Mutating a nanobody against a Panagrolaimus OTU domain-containing protein

Target, the OTU domain-containing protein from Panagrolaimus: MVVEPEGKSMVTFYTTGDGNCGYRSLSTLLTGVEDYHWHIRLKIYEYISYNGENIYGIRSAELAREYYVKYQHLLNVPPQPVNQDLYAGNDDFYALADMLECNIYTYTPDPLPSYPNVNSHFKDNIKINGAPTLFLMYLNNNHYEPIISFQ

Starting nanobody, numbered sequentially along the chain: QVQLQESGGGSVQAGGSLKLSCAASGRISSNYDMGWFRQAPGQDREFVATIWVLGATFYADSVKGRFTISRDNAKNTGYLQMNSLKPEDTAVYYCAAALLLGEGEVIGIVYWGQGTQVTVSS

Here is the predicted structure of the unmutated complex.
Amino acid sequence: MVVEPEGKSMVTFYTTGDGNCGYRSLSTLLTGVEDYHWHIRLKIYEYISYNGENIYGIRSAELAREYYVKYQHLLNVPPQPVNQDLYAGNDDFYALADMLECNIYTYTPDPLPSYPNVNSHFKDNIKINGAPTLFLMYLNNNHYEPIISFQ
Amino acid sequence: QVQLQESGGGSVQAGGSLKLSCAASGRISSNYDMGWFRQAPGQDREFVATIWVLGATFYADSVKGRFTISRDNAKNTGYLQMNSLKPEDTAVYYCAAALLLGEGEVIGIVYWGQGTQVTVSS
């Protein structure tokens, strides 16, 4: 049940550092290219907007309404760099894990004090054995890259 | 288990219109995106249109302005209105349902219909 990246070298793939890197990492893990990051952002926002009361790690109608507002604002905006208030975070990972029934781990090699090296985001807080598993590396407290192999 | 049944295909003269329907049965979730793909003989299956749960739509450039996708979530049915049809639109049209369906990309669980033939004569 514990994430296996500890004690192994992790190979990551570059993501463009424009504030979309969490979604670029998810795009690479899901499709092999970072290009669908805006599409994935919007789909996550849509999912939270109508399901947020039921998503473990969110469970909030108020937050769902906030995501609906963000979704509507960005739906007709072309892909572009974003500021920190739109960076990917725990809500996004819980929502994607719920939506796709996958397991998500983030690894922070040099975390802030009192924060763990590894975080997990599972549907209903239960790892789904045999389900697809996504691994991301969180660097410099501001940047995600996809982990594509373990050495 | 999900089954998708297309209807509304047929033959039409260039410039004509057809409306395709896709009825979903079984355990399809209201969380599924619905879409249409098409395949001409000897070609790869290509994206036509998708509609998300809350109504966002995406179209292939080749059909923008001529085709309109819609859905009725209460009936678990998707629709593709095809206007100004061209001979190049001749193909088998497939309905699809998936958890995340975008232009040229299908992510998550994918269910396909059996296909319906559309033939556009010059």

All structures and binding changes here were computed, not measured.

1. The first design changed the binder's D to S at position 33 and W to F at position 52. D33 had formed a salt bridge with target K43, while W52 lay against target H39, L42, K43 and E46. For this binder, the pair greatly hindered predicted binding. No reliable pose emerged, perhaps because a charge and a broad ring were lost together.

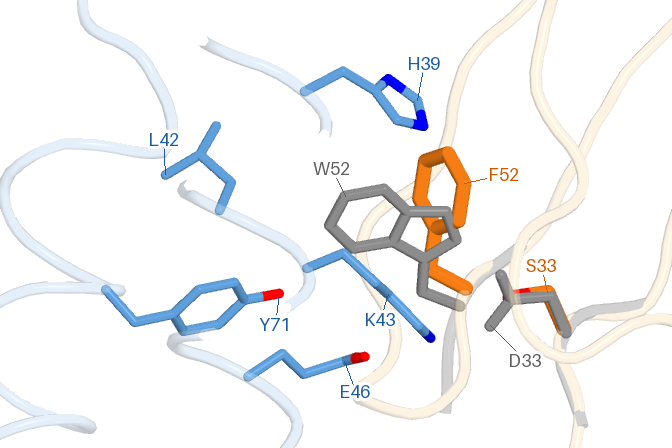
W to F at 52 and D to S at 33 on the earlier pose (old side chains gray, new orange), with target H39, K43 and E46 in blue. Dashes in these pictures mark polar contacts in a single prediction; the text goes by what most predictions agree on, which may be fewer bonds.

2. Next came G to L at position 102 and G to E at position 108, both in CDR3. G102 had grazed target H39, and G108 had no steady contact. Against the baseline, this variant was predicted to bind tighter, and replaced it. L102 met target Y36, H39 and I40, and E108 met target L100, suggesting that the added side chains covered unused surface.

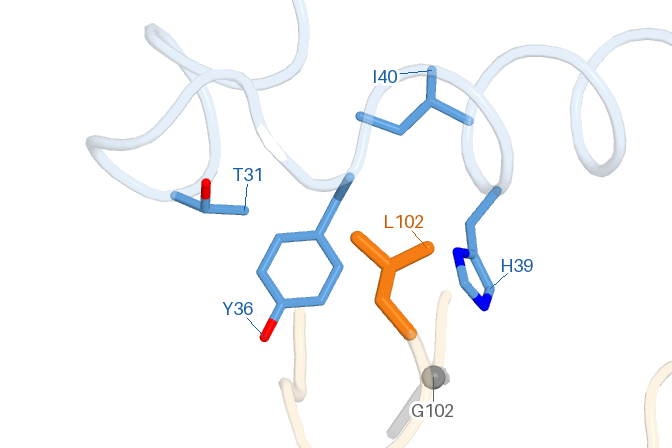
G to L at 102, with target Y36, H39 and I40.

3. This design combined L to F at position 54 with L to G at position 102. L54 had touched target E46, Y50 and Y68, and L102 target Y36, H39 and I40. The prediction flagged it as much looser than the baseline, with no dependable pose. Since the starting binder had docked with G102, the bulkier F54 was the likelier disruption.

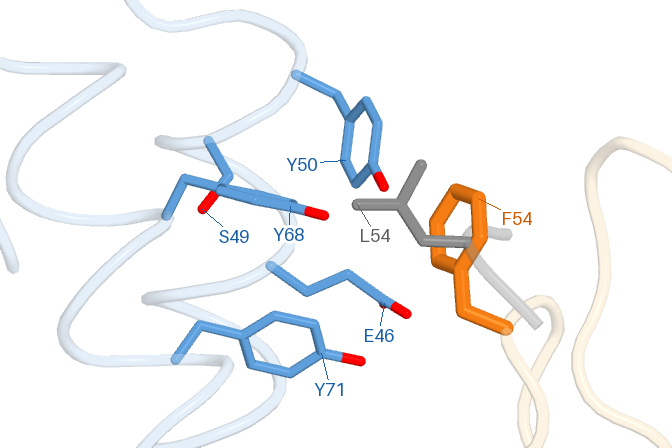
L to F at 54, with target E46, Y50 and Y68.

4. The mutations were V to L at position 53 and I to F at position 109. V53 had touched target Y50 and made a backbone hydrogen bond to target E46; I109 had no stable partner. The bottom line was poorer predicted binding. L53 kept the same contacts and F109 brushed target L100, which left the decline unexplained.

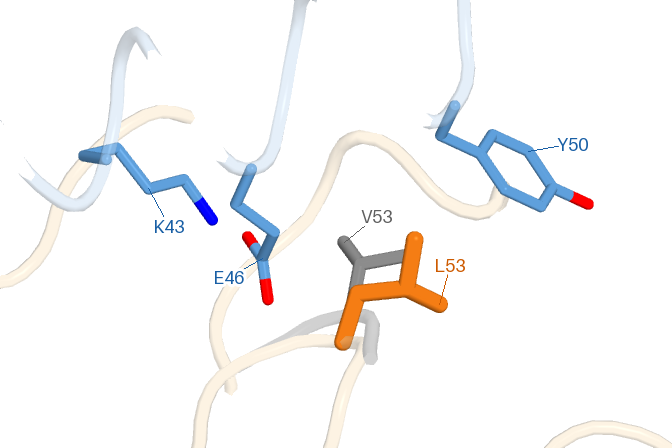
V to L at 53, with target E46 and Y50.

5. L to P at position 99 came with L to I at position 101. Only L99 had a steady contact, with target L100. For this binder, the mutations helped predicted binding and were kept. P99 rested on target M99, while I101 stayed free. Proline may have stiffened CDR3 usefully, though neither mutation was tested alone.

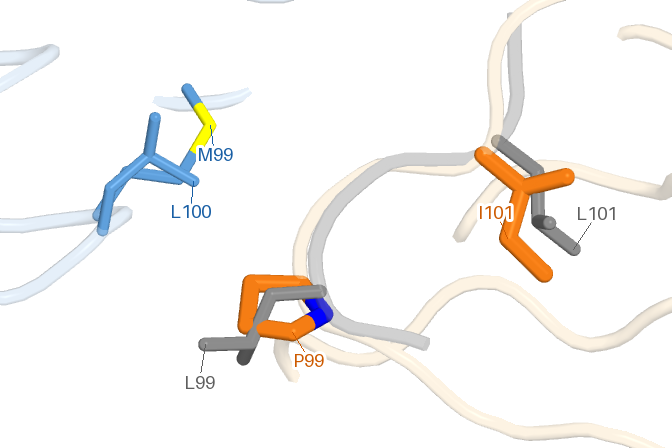
L to P at 99 and L to I at 101, with target M99 and L100.

6. This design made G to R at position 55, F to Y at position 58 and G to R at position 104. G55 had grazed target E46, F58 lay on target H39, and G104 skimmed target Y36. Against the baseline, it was modelled as binding more weakly. R104 pressed on target Y36 and the other contacts persisted, offering no clear cause.

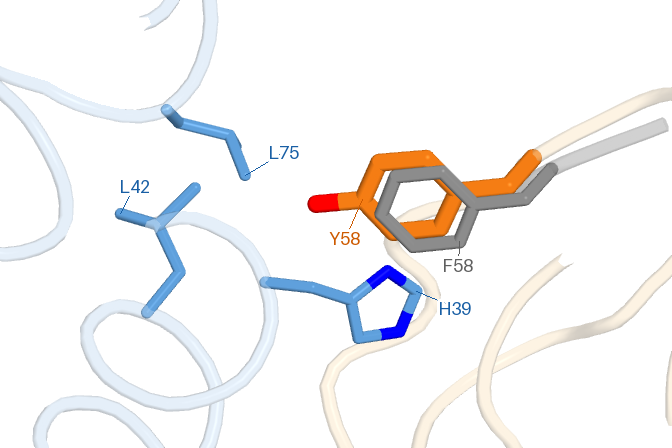
F to Y at 58, with target H39, L42 and L75.

7. Next were A to M at position 56, L to D at position 100 and L to Y at position 102. On the target, their predecessors had touched L75, K43, and Y36 with H39, respectively. The variant was flagged as probably far looser than the baseline. No trustworthy pose was found; the larger M56 and Y102 may have crowded the interface.

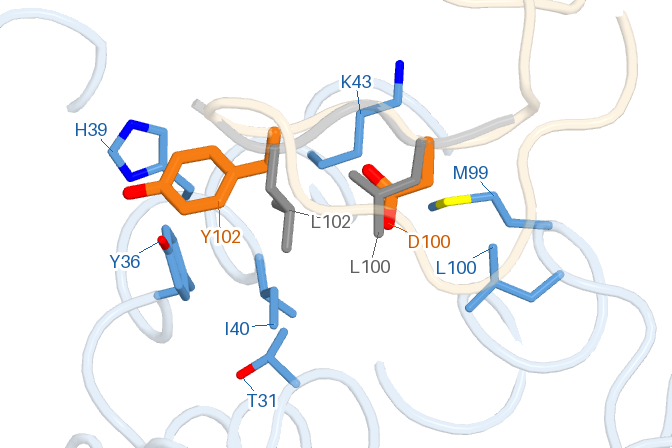
L to Y at 102 and L to D at 100 on the earlier pose, with target Y36, H39 and K43.

8. D to E at position 33 joined W to H at position 52 and L to P at position 100. Binder D33 and L100 had contacted target K43, and W52 the helix carrying it. The bottom line was much poorer predicted binding, without a settled pose. Keeping the negative charge was not enough, possibly because reach, ring size or loop shape also mattered.

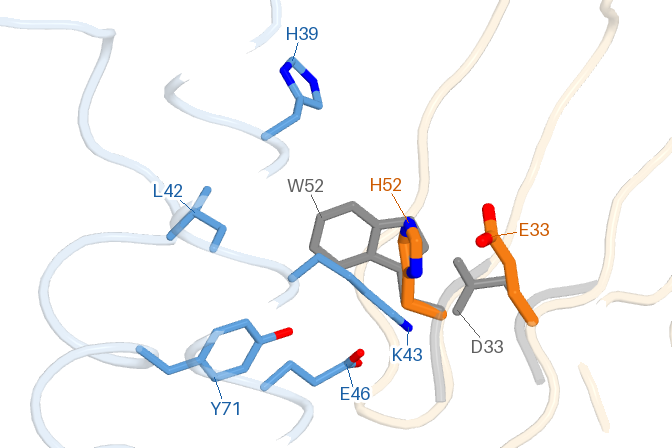
W to H at 52 and D to E at 33 on the earlier pose, with target L42, K43 and E46.

9. This design made L to G at position 100, E to G at position 108 and I to R at position 109. Binder L100 had leaned on target K43; by now neither E108 nor I109 had a steady contact. For this binder, the trio helped predicted binding and became the baseline. The new residues made little or no contact, but L102 regained target I40, E103 reached target H39 as F58 left it, and P99 moved from target M99 to L100. The glycines may have let CDR3 settle better.

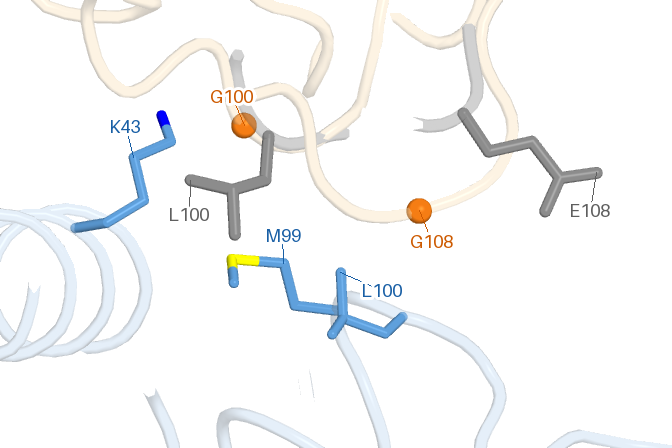
L to G at 100 and E to G at 108, with target K43, M99 and L100.

10. D to I at position 33 accompanied G to K at position 100. D33 had paired with target K43, which G100 only brushed. Against the baseline, the variant was expected to bind far more weakly. It had no convincing pose, plausibly because target K43 lost its partner and gained a positive neighbour.

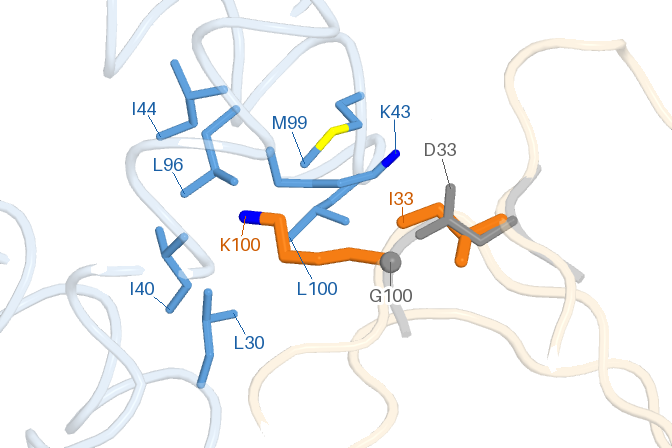
G to K at 100 and D to I at 33 on the earlier pose, with target I40, K43 and M99.

11. The mutations were N to G at position 31 and G to Y at position 108. N31 had rested on target Y47 and Y50, and G108 grazed target L100. The prediction flagged this design as much looser than the baseline. Y108 touched target L100 and P132 and hydrogen-bonded to the target's E101 backbone, and W52 gained target H39, but G31 only skimmed target Y50. Lost packing on the tyrosines may have outweighed those gains.

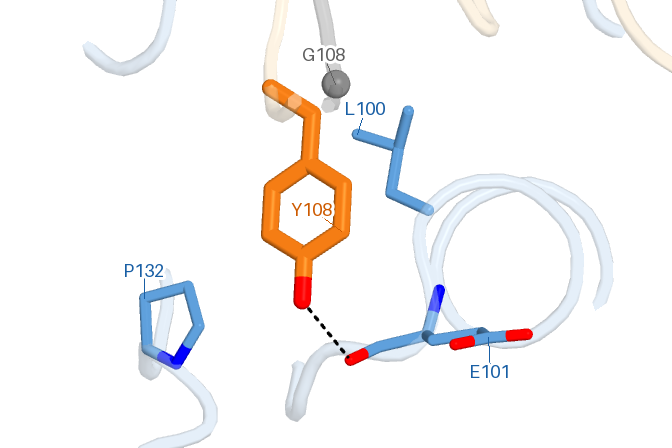
G to Y at 108, with target L100, E101 and P132.

12. D to Q at position 33 came with G to D at position 100, replacing the salt bridge and the light touch on target K43. The bottom line was far poorer computed binding. No reliable pose appeared, suggesting that an acid at binder position 100 could not stand in for D33.

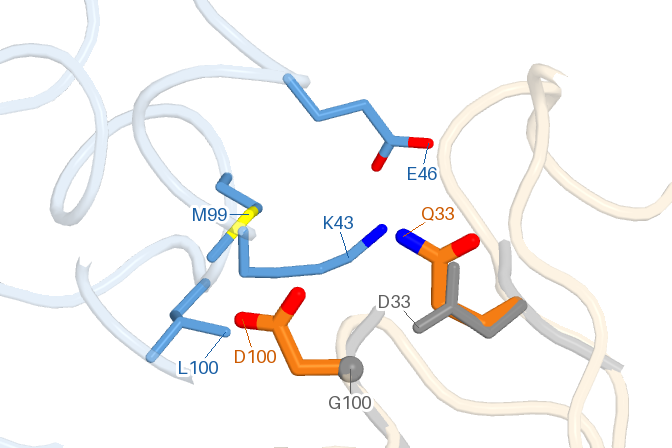
D to Q at 33 and G to D at 100 on the earlier pose, with target K43 and E46.

13. This design made V to N at position 53, L to I at position 102 and E to S at position 103. V53 had contacted target E46 and Y50, L102 covered target Y36, H39 and I40, and E103 hydrogen-bonded to that histidine. For this binder, the changes greatly hindered predicted binding. N53 kept its contacts, I102 traded target Y36 for K43, and S103 moved to target Y36. F58 regained target H39, while N31 lost target Y50. The missing hydrogen bond and shifted packing may both have contributed.

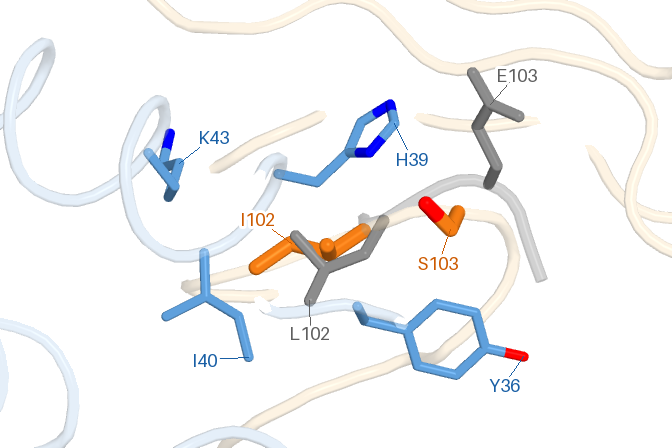
L to I at 102 and E to S at 103, with target Y36, H39, I40 and K43.

14. D to G at position 33 joined L to R at position 102. D33 had held target K43, and L102 target Y36, H39 and I40. Against the baseline, modelled binding was far weaker. No dependable pose remained, perhaps because the salt bridge vanished as a charge replaced nonpolar packing.

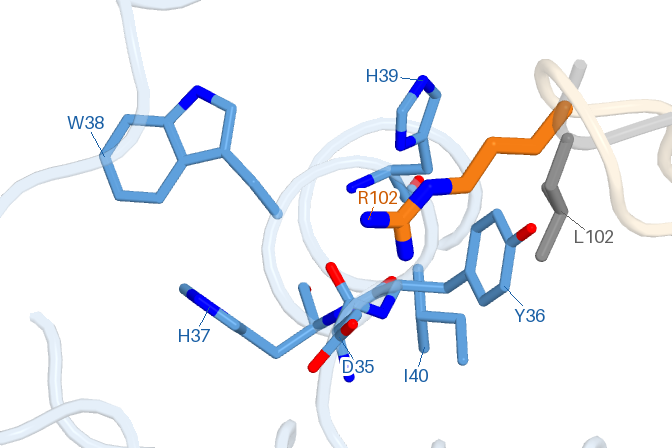
L to R at 102 on the earlier pose, with target Y36, H39 and I40.

15. The mutations were L to W at position 54, G to F at position 104 and G to P at position 108. L54 had nestled among target E46, Y50 and Y68, while the glycines grazed target Y36 and L100. The design was flagged as probably much looser than the baseline. It docked differently, with W54 brushing target M99, F104 on target T31, Y36, H39 and I40, and P108 on target H39. Like phenylalanine earlier, tryptophan may have been too large at 54.

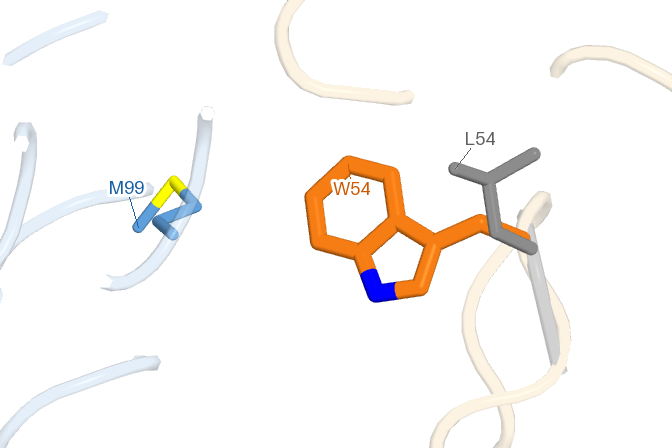
L to W at 54, with the old binder laid onto the new pose and target M99 shown.

The best was design 9, which also carried the mutations of designs 2 and 5, except that position 108 had returned to glycine. It was predicted to bind far better than the start, with a confidently modelled interface.

Final sequence: QVQLQESGGGSVQAGGSLKLSCAASGRISSNYDMGWFRQAPGQDREFVATIWVLGATFYADSVKGRFTISRDNAKNTGYLQMNSLKPEDTAVYYCAAAPGILEGEVIGRVYWGQGTQVTVSS

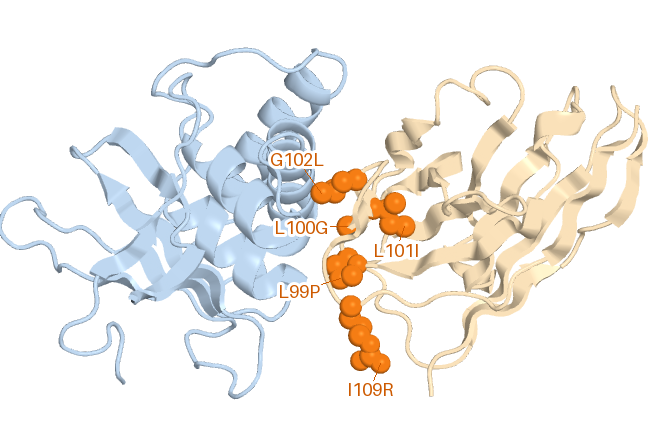
The final complex, with the target pale blue, the binder pale orange and side chains that differ from the start as orange spheres.

The predictions favored a binder that gripped the target's helical surface with aspartate at 33 against K43, tryptophan at 52 across L42, K43, E46 and Y71, and asparagine at 31 on Y47 and Y50. Binder V53 and L54 supplied backbone hydrogen bonds to target E46. In CDR3, they favored proline at 99 on target L100, leucine at 102 on target Y36, H39 and I40, glutamate at 103 beside target H39, and glycines at 100 and 108. They disfavored designs that replaced binder N31, D33, W52 or L102, or put an aromatic ring at 54, although each such mutation was only tested alongside others.